Designing a minibinder against 2-dehydro-3-deoxy-D-gluconate 5-dehydrogenase

The target is 2-dehydro-3-deoxy-D-gluconate 5-dehydrogenase from an unclassified Oscillibacter.

Target sequence, possibly a single domain: MFYLSQLAGRVMLAQGSGKIINIASMTSFFGGQNVAAYSASKGGVVQLTKALSNEWMPHGINVNAIAPGYMETELSHDLMVSEAGTRITGRIPAGRWGRAEDMKGVTVFLASAASDYLSGNVIQVDGGFLCN

Starting binder: GKEEEEEAKKILKALKEGKKFVINFQMPGGDDEESKKAREVSRELFEKLEKLIREELKDKVVIVDNS

Folding the sequences together gives this model.
């Protein structure tokens, strides 16, 4: 799992520049798993992102992550419209599940020069779910 | 494995071309059915996002599925 990211980081070190954007998975997403399991999975992404940033930002390599909230896809649709999914939606301040389009802008921003001074961050794209 | 070796070659080529990286990072999950479903949904989301990013960034980005 780290192999490809470390390979890319080593080549970027030789070039003196680069941007790495990690996108976290929702390992406890299906089945109505509690918030604690989701938060624990996100916590691991946070620590990894900070560690890689500490190692590589001094060499001109930005490392950031995006942590999606509850996202509607074809595979998650039946859960979203179920009784359990309706309860989840009620806990999302935005009042809806996210979509891939909700993640595009931040990903493009993190890949661009506009984020040159931003590193070591995990950006929650969750409609406010985790801070409520 | 063989898939990881092919992805490594792709990454090396892209870096020689000066491309930026978007890397799909999958946190290790359990082998229970709920964790497997979450990874499948995450992969579907990532594939949709990849298409959107390629429309914006074209050949300036390398997208890696590190799951």
């Amino acid at each position: 799992m780290f192999y490809l990211s470390q390979l890319a980081g080593r080549v970027m070190l030789a070039q003196g520049s680069g941007k790495i954007i990690n996108i976290a998975s929702m390992t406890s997403f299906f089945g109505g798993q509690n918030v604690a399991a989701y938060s624990a999975s996100k916590g691991g992404v946070v620590q990894l992102t900070k560690a890689l940033s500490n190692e590589w930002m001094p060499h001109g390599i930005n490392v950031n992550a995006i942590a999606p909230g509850y996202m509607e896809t074809e595979l998650s649709h039946d859960l979203m419209v179920s009784e359990a999914g309706t309860r989840i939606t009620g806990r999302i301040p935005a009042g809806r599940w996210g979509r891939a389009e909700d993640m595009k802008g931040v990903t493009v921003f993190l890949a661009s020069a506009a984020s040159d001074y931003l590193s070591g961050n995990v950006i929650q794209v969750d409609g406010g779910f985790l801070c409520n | 494995g063989k898939e990881e070796e092919e992805e490594a070659k792709k990454i090396l080529k892209a870096l020689k071309e000066g491309k930026k990286f978007v890397i799909n990072f999958q946190m290790p999950g359990g082998d229970d059915e709920e964790s497997k479903k979450a990874r499948e949904v995450s992969r579907e989301l990532f594939e949709k996002l990849e298409k959107l990013i390629r429309e914006e960034l074209k050949d300036k980005v390398v997208i890696v599925d590190n799951s």

Nothing here is measured: all structures and effects on binding are computed predictions.

1. Mutating the binder's isoleucine 11 to valine, in helix 1, leaves predicted binding essentially unchanged. Isoleucine rests against the target's Leu4 and Ala8, while the shorter valine reaches only Ala8, so the Leu4 contact seems dispensable. The starting binder remains the current lead.

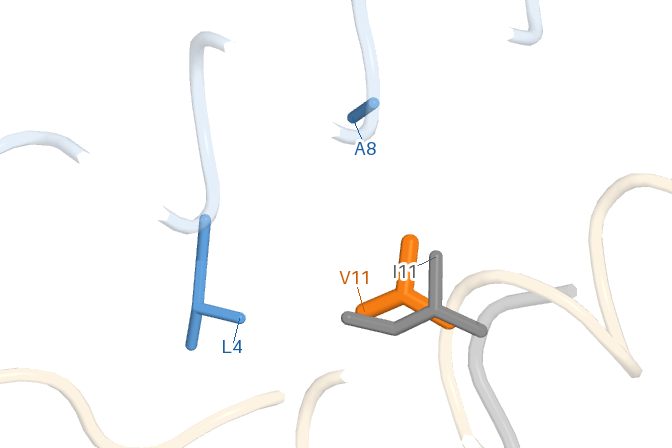
Isoleucine 11 (old side chain, gray) to valine (new, orange), with target Leu4 and Ala8 (blue). In every panel, a dashed line is a polar contact in that particular model; the text follows the consensus of the predictions, so the two can differ.

2. Leucine 12 to tyrosine, also in helix 1, brings no clear predicted gain or loss. The side chain trades the target's Leu7 for Val11, apparently an even exchange of hydrophobic partners. Leucine stays.

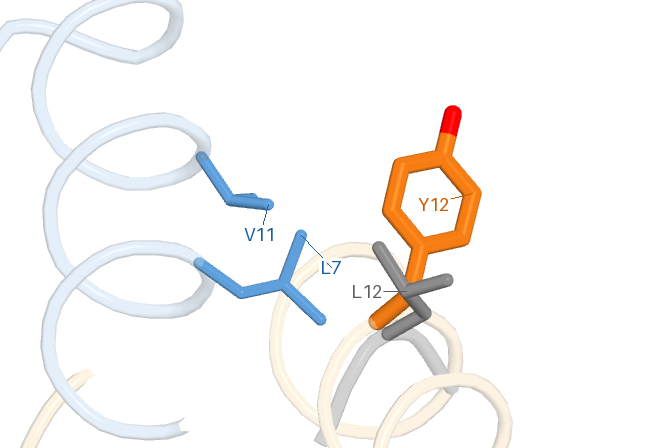
Leucine 12 to tyrosine, with target Leu7 and Val11.

3. Phenylalanine 21 to isoleucine, in strand 1, gives a large predicted gain. The ring only grazes the target's Met12 and Lys19, whereas isoleucine settles against Ala111, and binder Lys20 gains a hydrogen bond to target Ser17. A compact, beta-branched side chain probably seats the strand better. This design becomes the current lead.

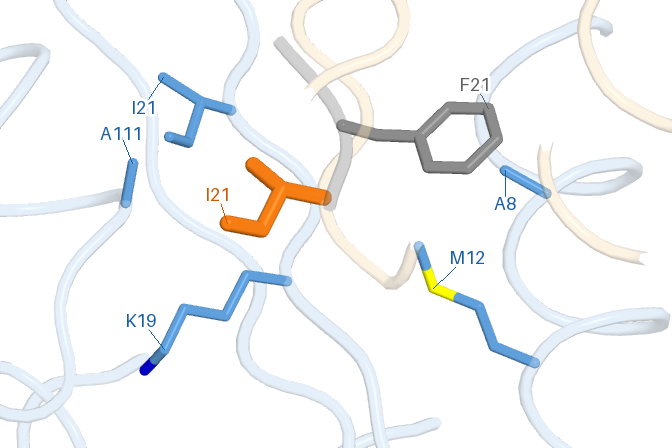
Phenylalanine 21 to isoleucine, with target Met12, Lys19 and Ala111.

4. With glutamate 34 to phenylalanine, in helix 2, predicted binding is about the same. Glutamate lies against the target's Phe30 and Gly31, but the ring merely brushes them and Thr27. Hydrophobic bulk seems to add little without close packing, and the mutation is dropped.

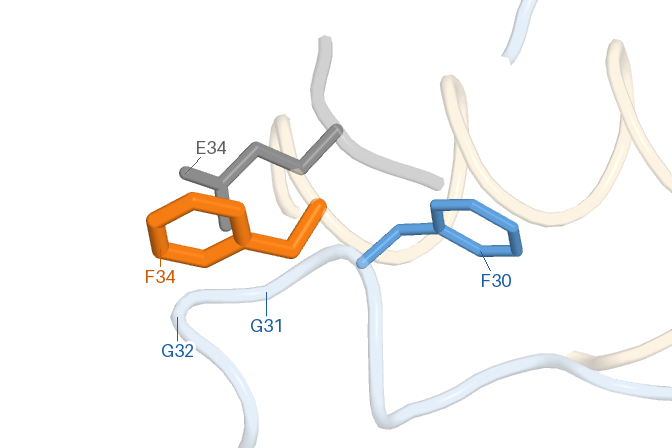
Glutamate 34 to phenylalanine, with target Phe30 and Gly31.

5. Shortening glutamate 44 to aspartate, in helix 2, is neutral for predicted binding. Aspartate gives up hydrogen bonds to the target's Thr73 and Leu75 backbone, but keeps the one to the Glu74 backbone. Both acids sit near Glu74's negative charge, so neither escapes that likely repulsion. Glutamate is retained.

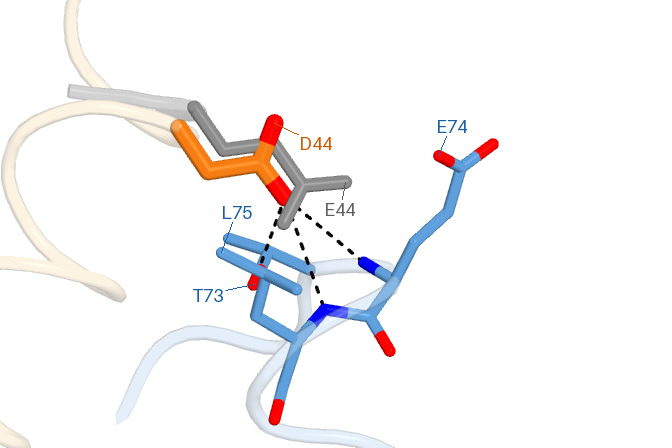
Glutamate 44 to aspartate, with target Thr73, Glu74 and Leu75.

6. Leucine 52 to tyrosine, in helix 2, reduces predicted binding. Both residues contact the target's Ala100, Glu101 and Lys104, and tyrosine adds a hydrogen bond to Glu101. However, binder Glu44 loses its packing against target Leu75, suggesting that the ring nudges the helix. Leucine stays.

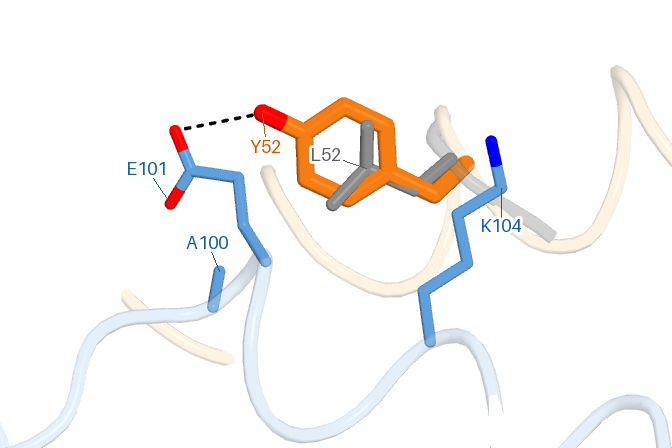
Leucine 52 to tyrosine, with target Ala100, Glu101 and Lys104.

7. The modelled interface deteriorates with leucine 57 to methionine, in helix 2. Methionine fits more closely against the target's Val108 and Ala111, but binder Gln26 and Leu45 lose contact with target Ala24 and Met26, respectively. With gains and losses scattered, the contacts offer no clear cause. The current lead stands.

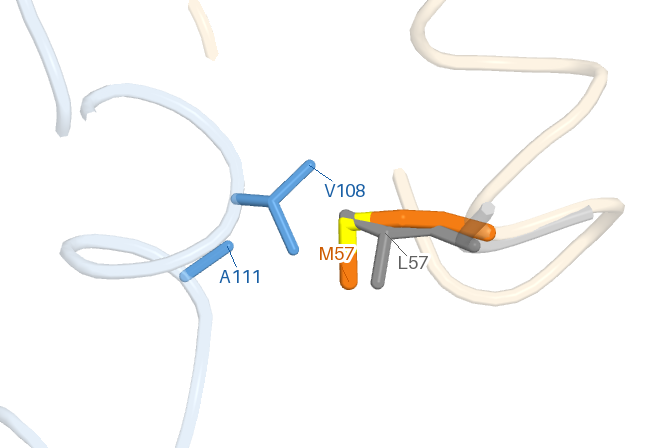
Leucine 57 to methionine, with target Val108 and Ala111.

8. Lysine 20 to leucine, in the loop before strand 1, brings a predicted loss. Leucine touches the target's Met12, but the hydrogen bond to Ser17 and the backbone pairing with Lys19 disappear, and the binder shifts. Those polar links may hold the strand in place, and lysine is kept.

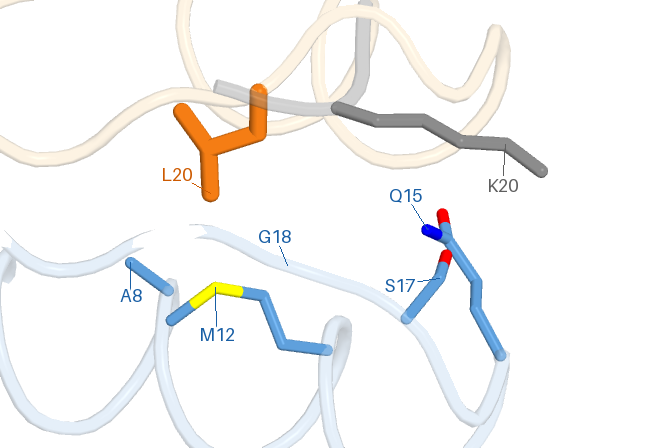
Lysine 20 to leucine, with target Met12 and Ser17.

9. Proline 28 to glutamine, in the loop after strand 1, together with glutamate 40 to methionine, in helix 2, lowers predicted binding. Residue 28 leaves the target's Ser25 for Met1 and Ser41, and the new methionine closes on target Leu75. Binder Gln26 loses its backbone pairing with target Ile23, a possible cause, though neither mutation is isolated. Both are discarded.

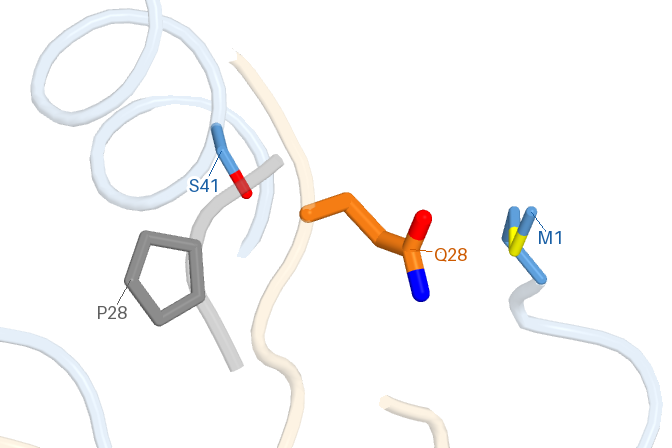
Proline 28 to glutamine, with target Met1 and Ser41 and the old binder overlaid on the new pose.

10. Combining proline 28 to valine with valine 41 to phenylalanine, in helix 2, produces a predicted loss. Residue 28 moves from the target's Ser25 to Ser41, and binder Gln26 again unpairs from target Ile23. Phenylalanine keeps valine's contacts with target Leu75 and Ser76 but loses Met26, Phe30 and Thr73. Either mutation could be responsible, and neither is kept.

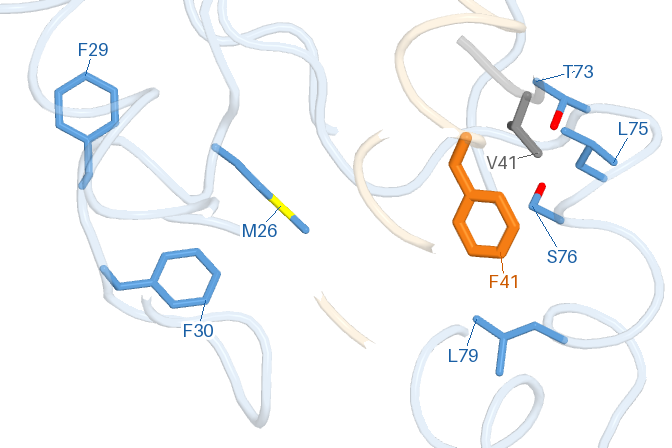
Valine 41 to phenylalanine, with target Met26, Phe30, Thr73, Leu75 and Ser76.

11. Glutamate 4 to leucine, in helix 1, leaves predicted binding level. Leucine keeps the contact with the target's Tyr3 and adds Leu4, but packing at this end of the helix seems to count for little. Glutamate stays.

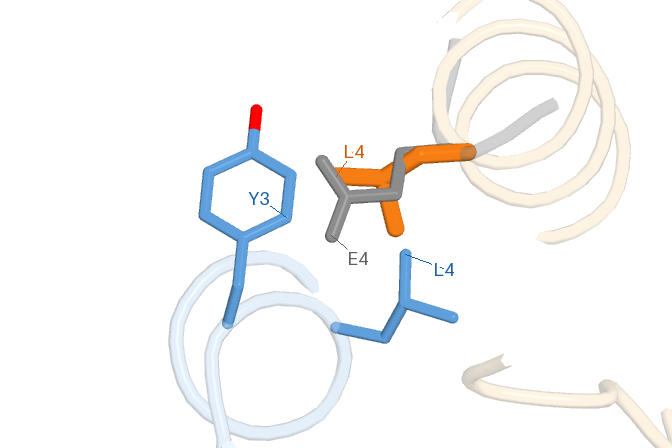
Glutamate 4 to leucine, with target Tyr3 and Leu4.

12. Predicted binding hardly moves with phenylalanine 46 to tyrosine, in helix 2. The ring goes from skimming the target's Ile23 and Ala24 to resting on Ile23, and its new hydroxyl finds no hydrogen-bond partner on the target. The mutation is set aside.

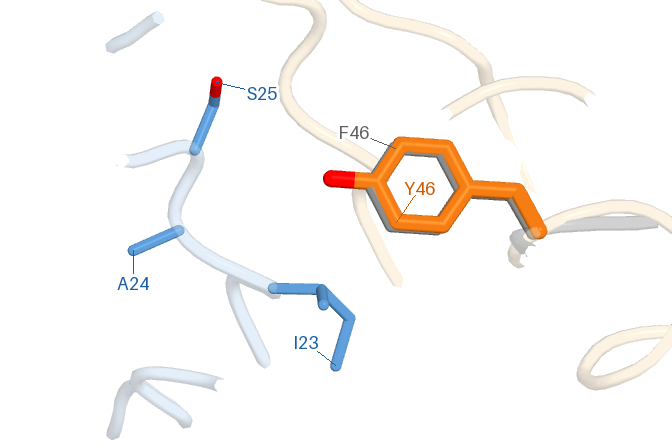
Phenylalanine 46 to tyrosine, with target Ile23 and Ala24.

13. Asparagine 24 to isoleucine, in strand 1, greatly improves the modelled interface. Backbone pairing with the target's Ile21 and Ile23 survives, and the side chain swaps a hydrogen bond to Asn22 for packing against Leu4 and Ser5. Binder Gln26 takes over the bond to Asn22, so a strand-favoring hydrophobic residue apparently arrives at little polar cost. This design is now the current lead.

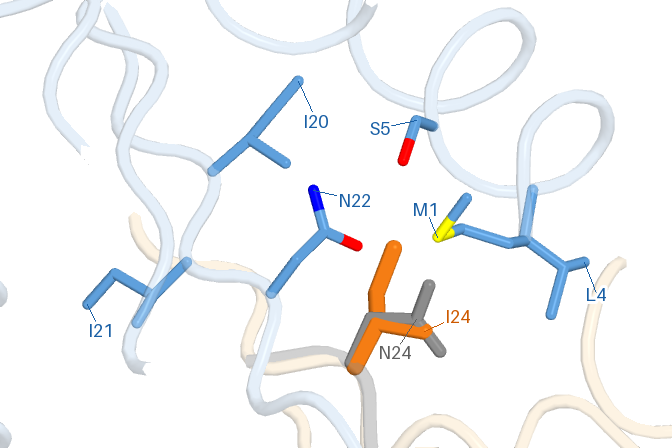
Asparagine 24 to isoleucine, with target Leu4, Ser5, Ile21 and Asn22.

14. Leucine 45 to aspartate, in helix 2, plus asparagine 66 to threonine, in strand 2, causes a large predicted loss. Leucine lies among the target's Met71, Ala100 and Met103, while aspartate keeps only Met71. Threonine loses asparagine's hydrogen bond to the target's Met1 backbone and loosens against Met1 and Leu4. A charge in a hydrophobic patch is a plausible cause, but the effects cannot be separated. Both mutations are dropped.

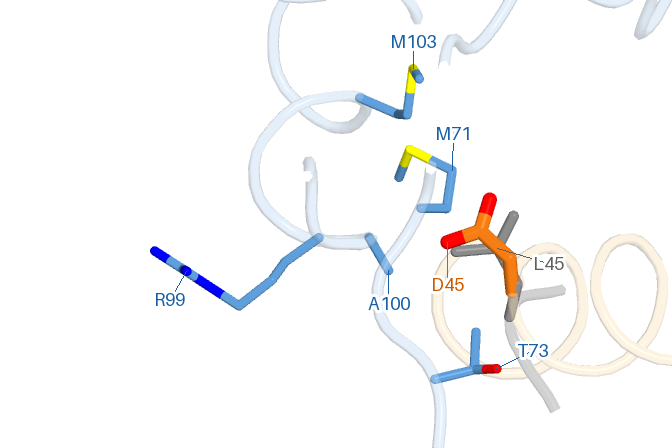
Leucine 45 to aspartate, with target Met71, Ala100 and Met103.

15. Leucine 49 to tyrosine, in helix 2, makes no real difference to predicted binding. Tyrosine keeps the target's Met103, gives up Lys104, reaches Ile23 and hydrogen-bonds to Thr107. Binder Val41 and Leu52 lose some packing, which may offset the additions. Leucine remains.

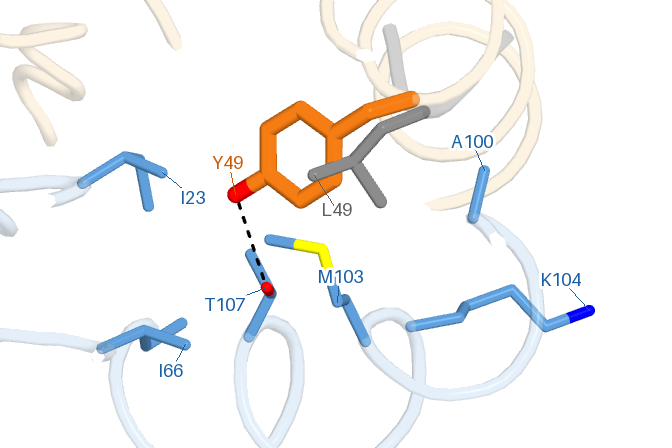
Leucine 49 to tyrosine, with target Ile23, Met103, Lys104 and Thr107.

16. Valine 41 to phenylalanine, this time alone, leaves predicted binding unchanged. The ring holds the target's Leu75 and Ser76 and trades Phe30 for Met26 and Ser28. This tolerance points toward the proline mutation as the problem in design 10, although the lead has since changed. Valine stays.

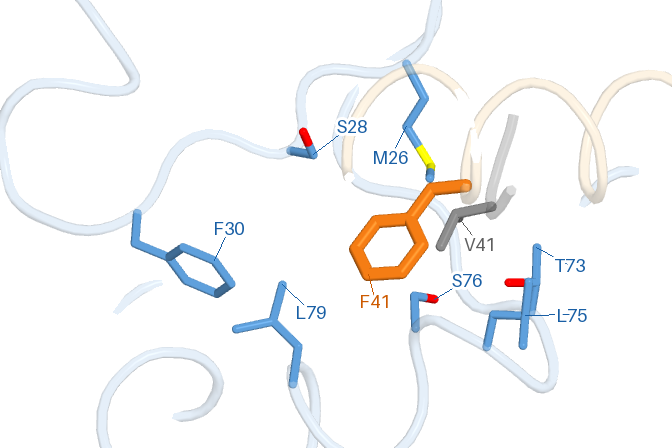
Valine 41 to phenylalanine, with target Met26, Ser28, Phe30, Leu75 and Ser76.

17. Glutamate 34 to arginine, in helix 2, with aspartate 65 to proline, in strand 2, improves predicted binding. Arginine rests on the target's Gly31, which glutamate only grazes in the current lead, while residue 65 stays marginal to target Leu4. These small changes do not explain the gain or show which mutation supplies it. Both are carried forward.

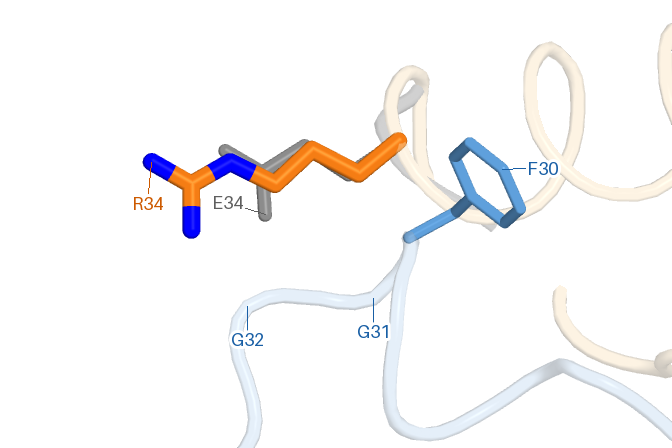
Glutamate 34 to arginine, with target Phe30 and Gly31.

18. With proline 28 to leucine and alanine 38 to serine, in helix 2, the modelled interface deteriorates sharply. Proline rests on the target's Thr27, whereas leucine reaches Met1 and Val45 and forms backbone bonds with Ser25 and Thr27. Serine keeps alanine's contact with target Phe30 and adds a hydrogen bond to the Thr27 backbone. Binder Gln26 loses packing against target Ile23 and Ser25, so a rearranged loop may outweigh the new bonds. Neither mutation is isolated or kept.

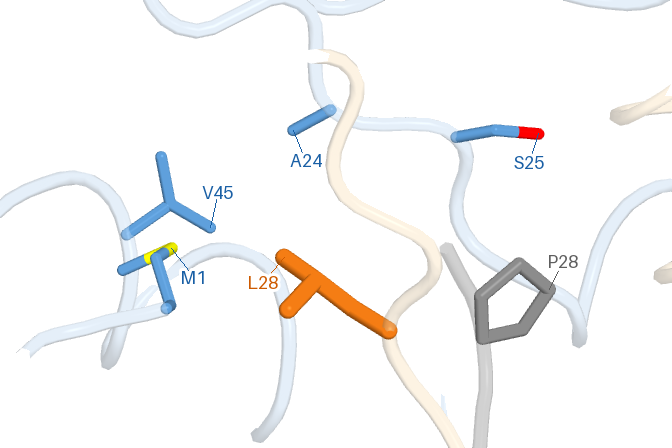
Proline 28 to leucine, with target Met1, Ser25 and Val45 and the old binder overlaid on the new pose.

The best overall is design 17, which carries phenylalanine 21 to isoleucine, asparagine 24 to isoleucine, glutamate 34 to arginine and aspartate 65 to proline. Its interface is modelled with confidence, and its predicted binding is far better than at the start.

Final binder: GKEEEEEAKKILKALKEGKKIVIIFQMPGGDDERSKKAREVSRELFEKLEKLIREELKDKVVIVPNS

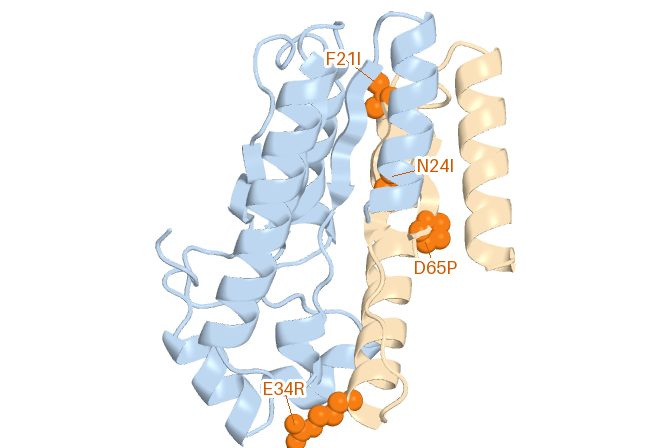
The final complex, with the target pale blue, the binder pale orange and the mutated side chains as orange spheres.

Against this target, the predictions favor a binder strand paired with target Lys19 to Ile23 and flanked by packing helices. The largest gains come from beta-branched hydrophobic residues on that strand: binder Ile21 against target Ala111, and Ile24 against target Leu4 and Ser5. Polar binder residues at either end, Lys20 and Gln26, bond to target Ser17 and Asn22, respectively.

In helix 2, the predictions favor leucine at 52 and 57 and a hydrophobic residue at 45, facing target Met71, Ala100 and Met103. Arg34 and Pro65 are supported only as a pair. Binder positions 4, 11, 12, 41, 44, 46 and 49 tolerate the single substitutions tried. The changes to avoid are leucine at 20, tyrosine at 52, methionine at 57 and probably a charge at 45. Pro28 is best left alone too, since every design replacing it shows a predicted loss, though always alongside a second mutation.